Reshaping a nanobody against a Paenibacillus thioesterase domain

The target is a thioesterase domain-containing protein from Paenibacillus.

Target sequence: MTNVNLFCFPYAGGSAMFYKKWPQVRGEITVYPVELAGRGSRASDPNYQTLSQAVDEACNYVELHNAGGPYALFGHSMGGLLAYETACRLVAAGYRGAEHLFLSSTRCPHEQKRSEPTSHLSDDAFIQKIMDYRGTPDEVFKNKELKEYVLPILRSDFSIIENHRYEMKQPIDCPLTILYSTNDTVNREDVEPWADKTIQDCEFVVYPGTHFYILNYMDEVYSKIVLKLANAGRLMQY

Starting nanobody, numbered sequentially along the chain: DVQLQASGGGSVQAGGSLRLSCVASQNLSDRYKRGWYRQVPGSQRERVALIFREYIKYAGSVEGRFTISRDNAKNSIYLQMNNLKPEDSAVYYCRALRYDAYWGQGTQVTVSS

Predicted starting complex, target first:
Amino acid sequence: MTNVNLFCFPYAGGSAMFYKKWPQVRGEITVYPVELAGRGSRASDPNYQTLSQAVDEACNYVELHNAGGPYALFGHSMGGLLAYETACRLVAAGYRGAEHLFLSSTRCPHEQKRSEPTSHLSDDAFIQKIMDYRGTPDEVFKNKELKEYVLPILRSDFSIIENHRYEMKQPIDCPLTILYSTNDTVNREDVEPWADKTIQDCEFVVYPGTHFYILNYMDEVYSKIVLKLANAGRLMQY
Amino acid sequence: DVQLQASGGGSVQAGGSLRLSCVASQNLSDRYKRGWYRQVPGSQRERVALIFREYIKYAGSVEGRFTISRDNAKNSIYLQMNNLKPEDSAVYYCRALRYDAYWGQGTQVTVSS
């Protein structure tokens, strides 16, 4: 079996450090945490103005590090949308398709935007809305220095998500595993349409918890990923 | 609960044709992925053909020889198998998948030299 590279995309306001909790190399899987502009090791890079810019850059990163071999994408929340859009754009550009997409706490996009943008709000109003939607881990807002560091990143990330206009695409030829939780605003009805975004199988896995359920289930999610990738190319029911 | 009934298997000489049928107990929406799988004893089940709305996919080993189709009025999918080879011998299963998988009972296809 050849190695499979797993490209992992962070949630809004997060960084590649989120994925350092996973083994970076285990068996035939290598984890590639994606660092987005404006944070972490890329803190001096300009923030993205559109989701499309982030996706283009992600495509370049995958192509650079994957060397044409098999790969998979993982993303939590905003990272799930980035993973999906990146997978679609890679195929549209003639690159090989991903072996699997793992989308965690990620609402399925649709053509019509219904939510009011929040990026224009005052800091206090913005923070309140983010806390109301549970879109970022609560501990970020408990520390003044961390809050001040992360807030510009959050504003940028929410702006590109909220301004993103989903364009209808052919279903991707890639199996999906959709992970979600019992007490999240991203609920079963929000993730159900992911089944329509692929011509391959789409598995739904539910965990107890809130939007950031994954903080309590990092090992279990990693084990699911390893299992699915070890069985690459076979989608048998048993 | 969805019940699937597969039929149409049998014995045929190499180069021959068979048509499999799979009837669902109820009208399934176009959100269901419907397909045919096959299994040889001692091996895992492999996907042969898939239909999902207007999208169709085949295993490489059967492309050009097999055709999946759907008749929504009869709650059915079909697999037309042409130019059969001995290696196509297997138990064939139909599947309907949305959130859970529903399987038909198998139908044996035997292709003799």
């Amino acid at each position: 079996m050849t190695n499979v590279n797993l490209f992992c995309f962070p949630y809004a306001g997060g960084s590649a450090m989120f994925y350092k909790k996973w083994p970076q190399v285990r068996g035939e899987i290598t984890v590639y945490p994606v660092e987005l502009a404006g944070r972490g090791s890329r803190a001096s890079d300009p923030n993205y103005q559109t989701l499309s810019q982030a996706v283009d850059e992600a495509c370049n990163y995958v192509e650079l590090h994957n060397a044409g071999g098999p790969y998979a994408l993982f993303g939590h929340s905003m990272g799930g949308l980035l993973a999906y859009e990146t997978a679609c754009r890679l195929v549209a550009a003639g690159y090989r398709g991903a072996e699997h997409l793992f989308l965690s706490s990620t609402r399925c996009p649709h053509e019509q935007k219904r939510s009011e943008p929040t990026s224009h709000l005052s800091d206090d109003a913005f923070i309140q809305k983010i806390m109301d939607y549970r879109g970022t881990p609560d501990e970020v807002f408990k520390n003044k220095e961390l809050k001040e560091y992360v807030l510009p990143i959050l504003r940028s990330d929410f702006s590109i998500i909220e301004n993103h206009r989903y364009e209808m695409k052919q279903p991707i030829d890639c199996p999906l595993t959709i992970l979600y939780s019992t007490n999240d605003t991203v609920n079963r009805e929000d993730v159900e349409p992911w089944a329509d975004k692929t011509i391959q199988d789409c598995e739904f896995v539910v965990y107890p918890g809130t939007h950031f359920y994954i903080l309590n289930y990092m090992d279990e999610v990693y084990s699911k990923i390893v299992l699915k990738l070890a069985n690459a190319g076979r989608l048998m029911q048993y | 609960d969805v019940q699937l009934q597969a039929s149409g298997g049998g014995s045929v000489q190499a180069g021959g044709s068979l048509r499999l049928s799979c009837v669902a107990s109820q009208n399934l929406s176009d959100r269901y992925k419907r397909g045919w799988y096959r299994q040889v004893p001692g091996s895992q089940r492999e996907r042969v053909a898939l239909i999902f709305r207007e999208y169709i996919k085949y295993a490489g080993s059967v492309e050009g020889r097999f055709t999946i189709s759907r008749d929504n009025a009869k709650n059915s999918i079909y697999l037309q198998m042409n130019n059969l080879k001995p290696e196509d011998s297997a138990v064939y299963y139909c599947r309907a998948l949305r959130y859970d998988a529903y399987w038909g009972q198998g139908t044996q296809v035997t292709v003799s030299s």

All structures and binding changes here are computed predictions, not experimental observations.

What happens when the binder takes p.Arg31Lys in CDR1 with p.Arg95Gln and p.Tyr99Leu in CDR3?

Result: The variant scores level with the starting design, which remains the running best. Lys31 forms a salt bridge with the target's Asp196, which Arg31 only grazed, while neutral Gln95 gives up the bridge to Asp201. Leu99 still rests against the target's Glu192 and Phe204 but lacks tyrosine's hydrogen bond to Glu192, and the binder's Lys33 leaves Gln200. Gains and losses may cancel.

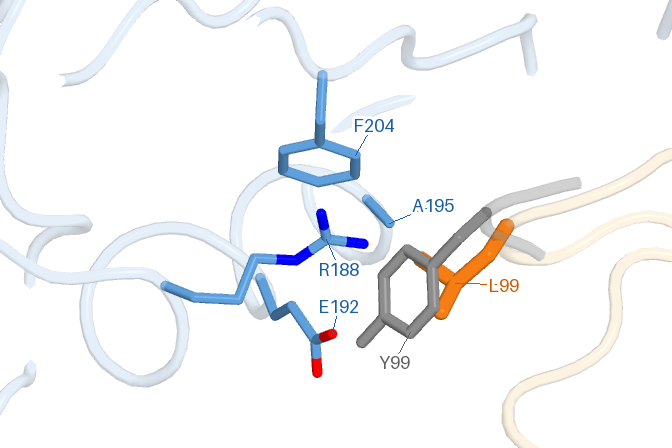
The swap p.Tyr99Leu near the target's Arg188, Glu192, Ala195 and Phe204, with the old side chain gray, the new one orange and target residues blue. Only one of the repeated predictions is pictured each time, with dashes for its possible hydrogen bonds; the text goes by what most predictions agree on, which may be fewer bonds.

How does p.Phe52Leu in CDR2 fare?

Result: It is predicted to bind more weakly. Phe52 lies against the target's Asp196 and Ile199, and with leucine the binder cannot be placed reliably. A broad, flat ring probably covers this surface better than a smaller, branched side chain.

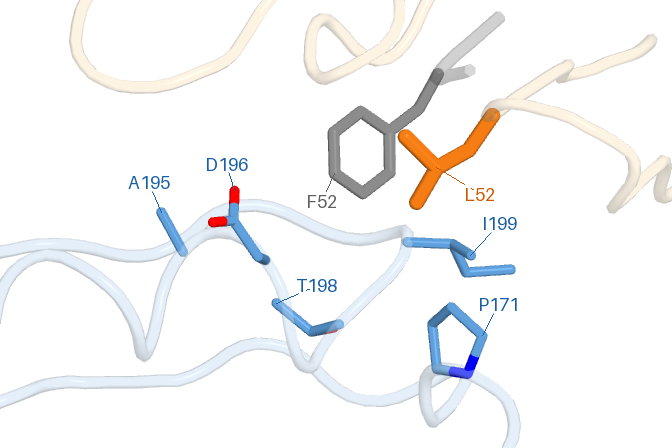
The swap p.Phe52Leu beside the target's Pro171, Ala195, Asp196, Thr198 and Ile199.

What about p.Lys33Thr in CDR1 with p.Arg95Tyr and p.Tyr99Asp in CDR3?

Result: The trio scores far below the running best, with no dependable binding arrangement. The swaps remove Lys33's hydrogen bond to the backbone of the target's Ala195, Arg95's salt bridge to Asp201, and Tyr99's hold on Glu192 and Phe204. Two positive charges go and a negative one arrives, plausibly a poor match for this acidic surface, though no single swap can be blamed.

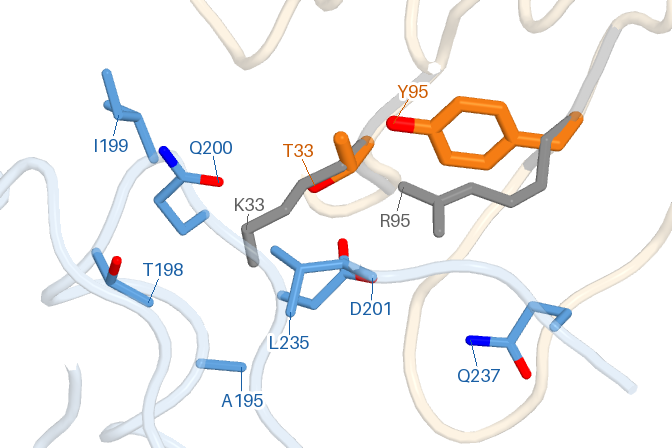
The swaps p.Lys33Thr and p.Arg95Tyr, overlaid on the earlier pose, with the target's Ala195, Thr198, Ile199, Gln200, Asp201, Leu235 and Gln237.

Where does combining p.Phe52Ile and p.Lys57Phe in CDR2 with p.Tyr99Asp in CDR3 lead?

Result: Binding is predicted to be much worse, and the docking is uncertain. The binder loses the Phe52 ring and the salt bridge from Lys57 to the target's Asp173. As in the previous variant, Asp99 would put a negative charge near the target's Glu192. Repulsion is a reasonable suspicion, but neither variant isolates it.

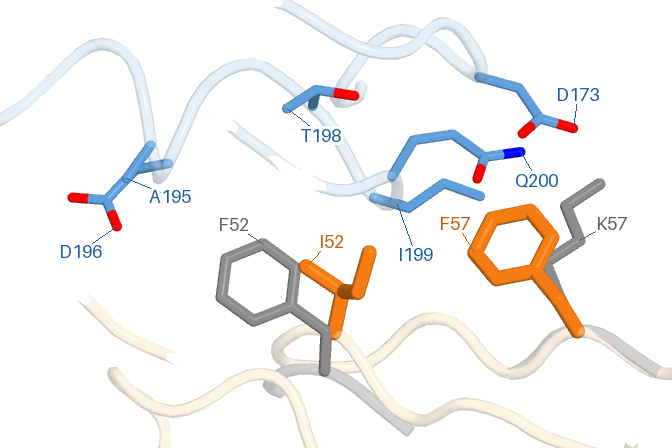
The swaps p.Phe52Ile and p.Lys57Phe, overlaid on the earlier pose, with the target's Asp173, Ala195, Asp196, Thr198, Ile199 and Gln200.

How does the binder respond to p.Tyr55Val in CDR2 with p.Leu97Tyr and p.Tyr99Thr in CDR3?

Result: This variant is predicted to bind far more tightly and becomes the running best, carrying all three swaps forward. Leu97 leaned on the target's Asp201, whereas Tyr97 lies against Gln200 and hydrogen bonds to the backbone of Ile199, something leucine's side chain cannot do. Val55 keeps the target's Pro171 but lets go of Ile199. Thr99 stays against Glu192 and Phe204 without the old hydrogen bond.

Elsewhere, the binder's Lys33 leaves Gln200 and Lys57 loses its bridge to Asp173. In this design, the binder's Arg47 pairs with Asp173 and Arg31 with Asp196. The new backbone bond is an appealing explanation, but the credit belongs to the swaps as a set.

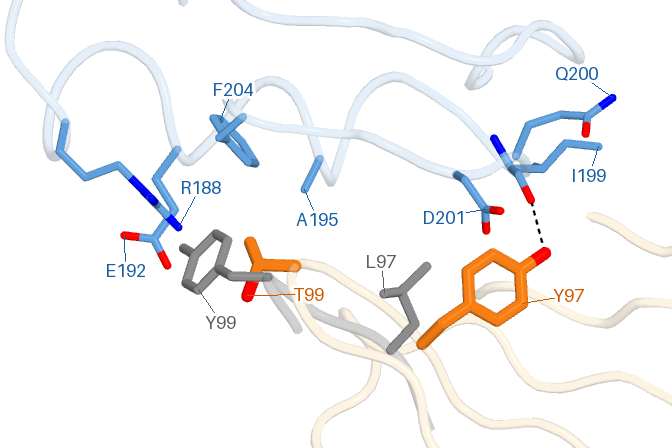
The swaps p.Tyr99Thr and p.Leu97Tyr with the target's Arg188, Glu192, Ala195, Ile199, Gln200, Asp201 and Phe204.

What comes of p.Arg31His in CDR1, p.Leu50Gln in CDR2 and p.Tyr97Leu in CDR3?

Result: Together they are predicted to impair binding severely, leaving no trustworthy placement. Histidine, mostly uncharged, is a poor substitute in Arg31's salt bridge with the target's Asp196. Glutamine puts a polar group where Leu50 met the greasy Ile199, and restoring Leu97 removes the bond to that residue's backbone. Any of these could contribute.

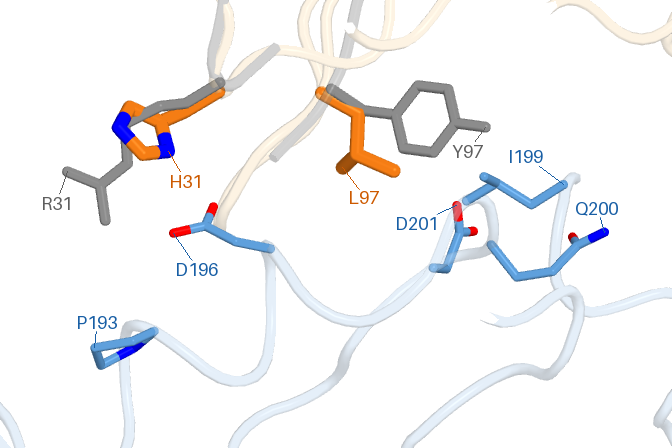
The swaps p.Tyr97Leu and p.Arg31His with the target's Pro193, Asp196, Ile199, Gln200 and Asp201.

What does p.Arg34Gln in CDR1 do?

Result: Predicted binding is essentially unchanged, and the running best keeps Arg34. Neither side chain makes lasting contact with the target, so this positive charge seems to matter little.

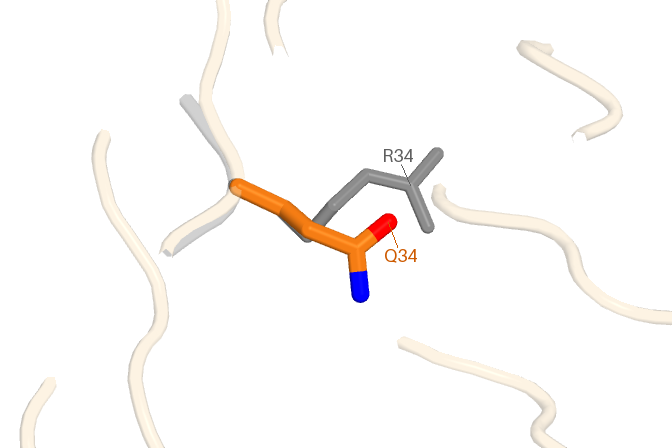
The swap p.Arg34Gln, with no target residue close enough to draw.

And next door in CDR1, p.Lys33Gln?

Result: The variant scores far below the running best. Lys33 hydrogen bonds to the backbone of the target's Ala195 and Thr198 while lying along Ile199. Gln33 keeps the Thr198 and Ile199 contacts but trades Ala195 for the backbone of Gln200.

Other contacts shift too. The binder's Arg47 abandons Asp173 for the backbone of Ile199, and Tyr97 moves from Ile199 and Gln200 to Asp201 and the backbone of Cys202. Lysine's long reach and charged tip, well suited to backbone carbonyls, may hold the binder in a more favorable register.

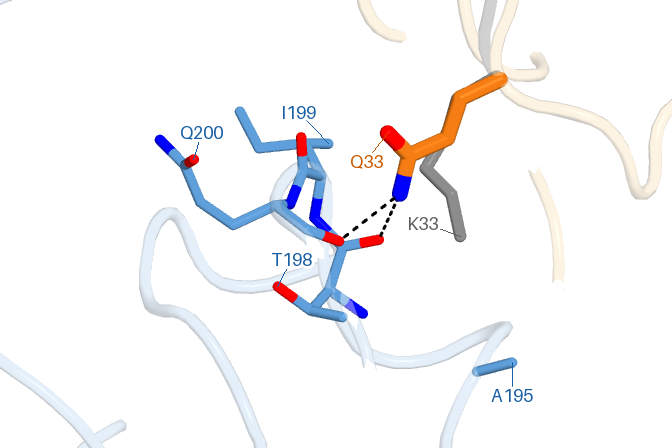
The swap p.Lys33Gln with the target's Ala195, Thr198, Ile199 and Gln200.

How does p.Lys33Leu perform at the same position?

Result: It is predicted to bind much more weakly than the running best, and its position on the target is unresolved. Leucine could match the greasy Ile199 but offers nothing to the backbone of Ala195 or Thr198. With both glutamine and leucine falling short, the site appears to need lysine's combination of length, charge and hydrogen bonding.

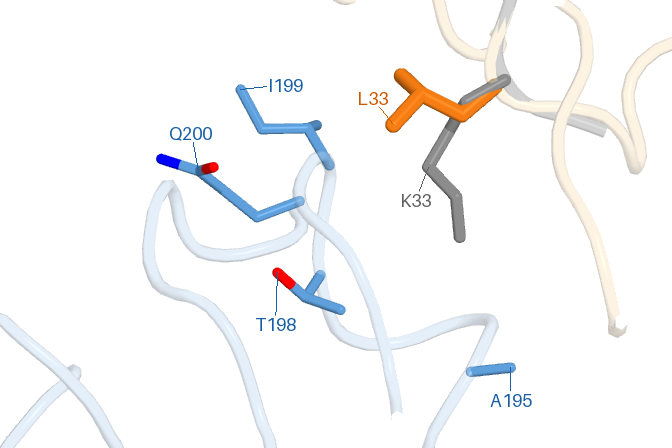
The swap p.Lys33Leu, overlaid on the earlier pose, with the target's Ala195, Thr198, Ile199 and Gln200.

What is the effect of p.Arg53Tyr in CDR2?

Result: It scores about even with the running best and is not kept. Arg53 only brushes the target's Asp196, and Tyr53 finds no steady partner, so there is apparently little to lose here.

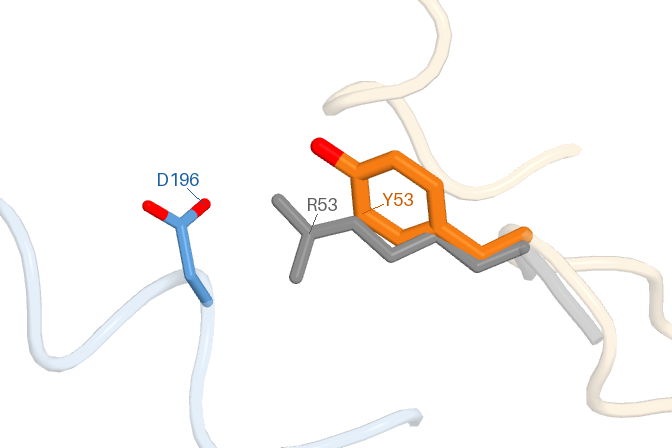
The swap p.Arg53Tyr near the target's Asp196.

What follows from p.Arg95Asn in CDR3?

Result: The swap is predicted to impair binding greatly. Short, neutral asparagine cannot replace Arg95's salt bridge with the target's Asp201 and makes no stable contact. The binder's Arg47 also loses Asp173, and Val55 loses Pro171. Glutamine was tolerated at position 95 in the first variant, but in a different background that gained a Lys31 bridge, so the cost of losing arginine may depend on context.

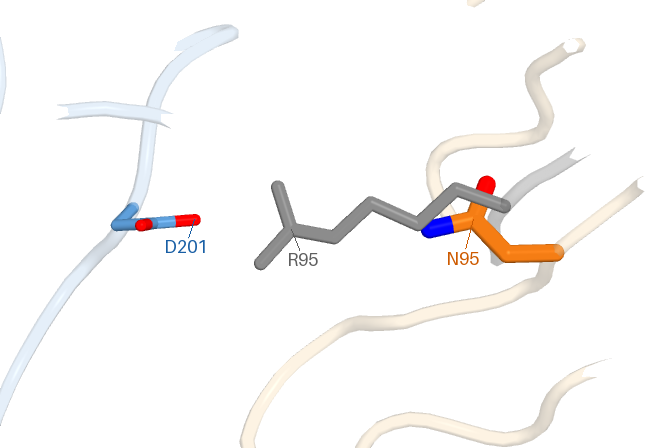
The swap p.Arg95Asn near the target's Asp201.

How about p.Arg95Tyr, this time alone?

Result: This variant is also predicted to bind far worse, with no convincing docked arrangement. Tyrosine has size and a hydroxyl but no charge to pair with the target's Asp201. In this background, bulk does not seem to substitute for the salt bridge.

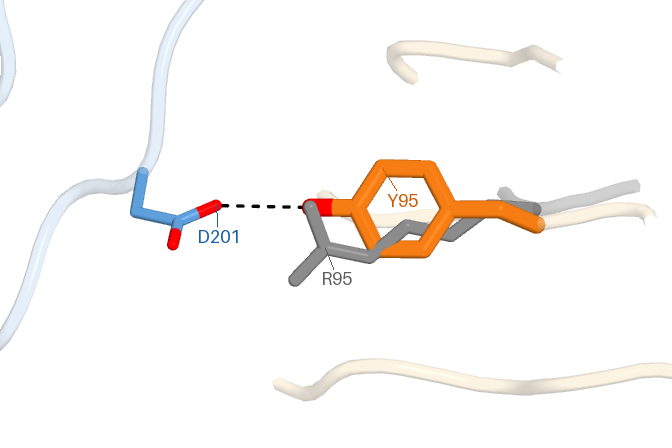
The swap p.Arg95Tyr near the target's Asp201.

What happens with p.Glu54Tyr in CDR2?

Result: The prediction hardly moves, and Glu54 stays. It only skims the target's Gln170, and Tyr54 makes no persistent contact. Like position 53, this looks like the rim of the interface.

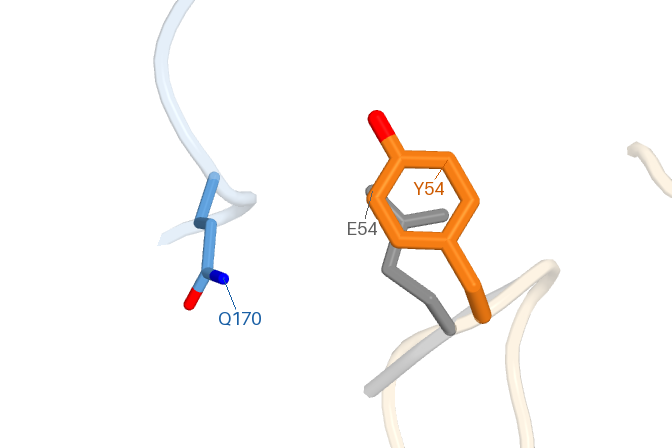
The swap p.Glu54Tyr near the target's Gln170.

What does p.Leu50Ile in CDR2 bring?

Result: It is predicted to improve binding and becomes the running best. Leu50 sits against the target's Ile199, while Ile50 makes only glancing contact, so the contacts do not explain the gain. Isoleucine branches close to the backbone and might steady the binder's local structure, but that is conjecture.

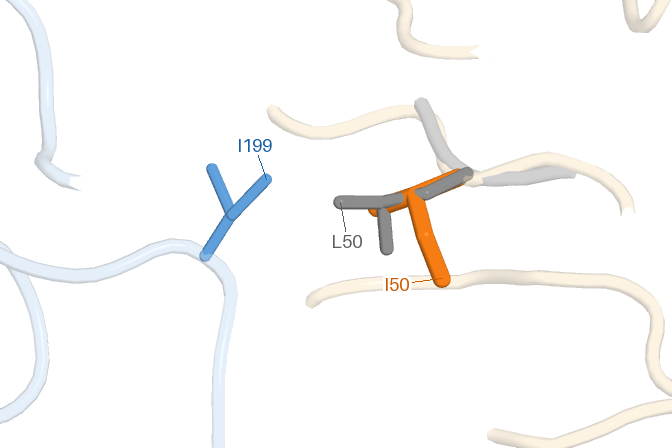
The swap p.Leu50Ile near the target's Ile199.

How does p.Lys57Val in CDR2 compare?

Result: It scores above the running best and is carried forward. Lys57, having already lost its bridge to the target's Asp173, simply lies against Ile199. Valine keeps that contact with a compact, nonpolar side chain, probably a better neighbor for isoleucine than a flexible chain with an unpaired charge.

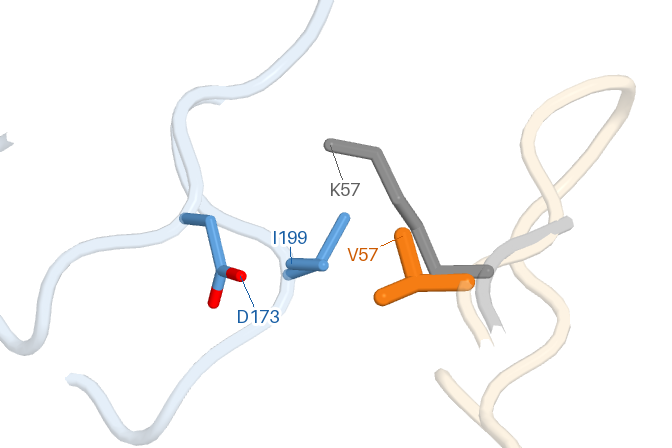
The swap p.Lys57Val with the target's Asp173 and Ile199.

The best design overall carries p.Leu50Ile, p.Tyr55Val, p.Lys57Val, p.Leu97Tyr and p.Tyr99Thr. It is predicted to bind far more tightly than the start, with a confidently modelled interface.

Final sequence: DVQLQASGGGSVQAGGSLRLSCVASQNLSDRYKRGWYRQVPGSQRERVAIIFREVIVYAGSVEGRFTISRDNAKNSIYLQMNNLKPEDSAVYYCRAYRTDAYWGQGTQVTVSS

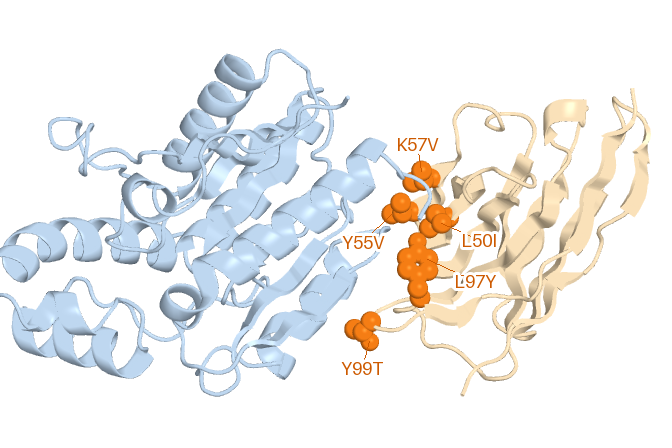
The final complex, with the target pale blue, the binder pale orange and side chains that differ from the start as orange spheres.

Against this target, the predictions favor a binder that grips the loop around Ile199 and meets the surrounding acidic residues with positive charge. The clearest preferences are the binder's Lys33, which bonds to the backbone of Ala195 and Thr198, and Arg95, which pairs with Asp201. In the final model, the binder's Arg31 also bridges to Asp196, framework Arg47 to Asp173, and Arg98 to Glu192 and Asp196, though none of these is tested alone.

Between the charges, the predictions favor an aromatic ring at binder position 52 against the target's Pro171 and Asp196, a compact nonpolar residue at 57 against Ile199, and isoleucine over leucine at 50. Tyr97, bonding to the target's backbone, is favored as a set with the smaller Val55 and Thr99, the latter resting against Glu192 and Phe204. The swaps tried at binder positions 34, 53 and 54 make little predicted difference. The changes to avoid are replacing Lys33, neutralizing Arg95 in this background, shrinking Phe52 and, more tentatively, placing an acid at position 99.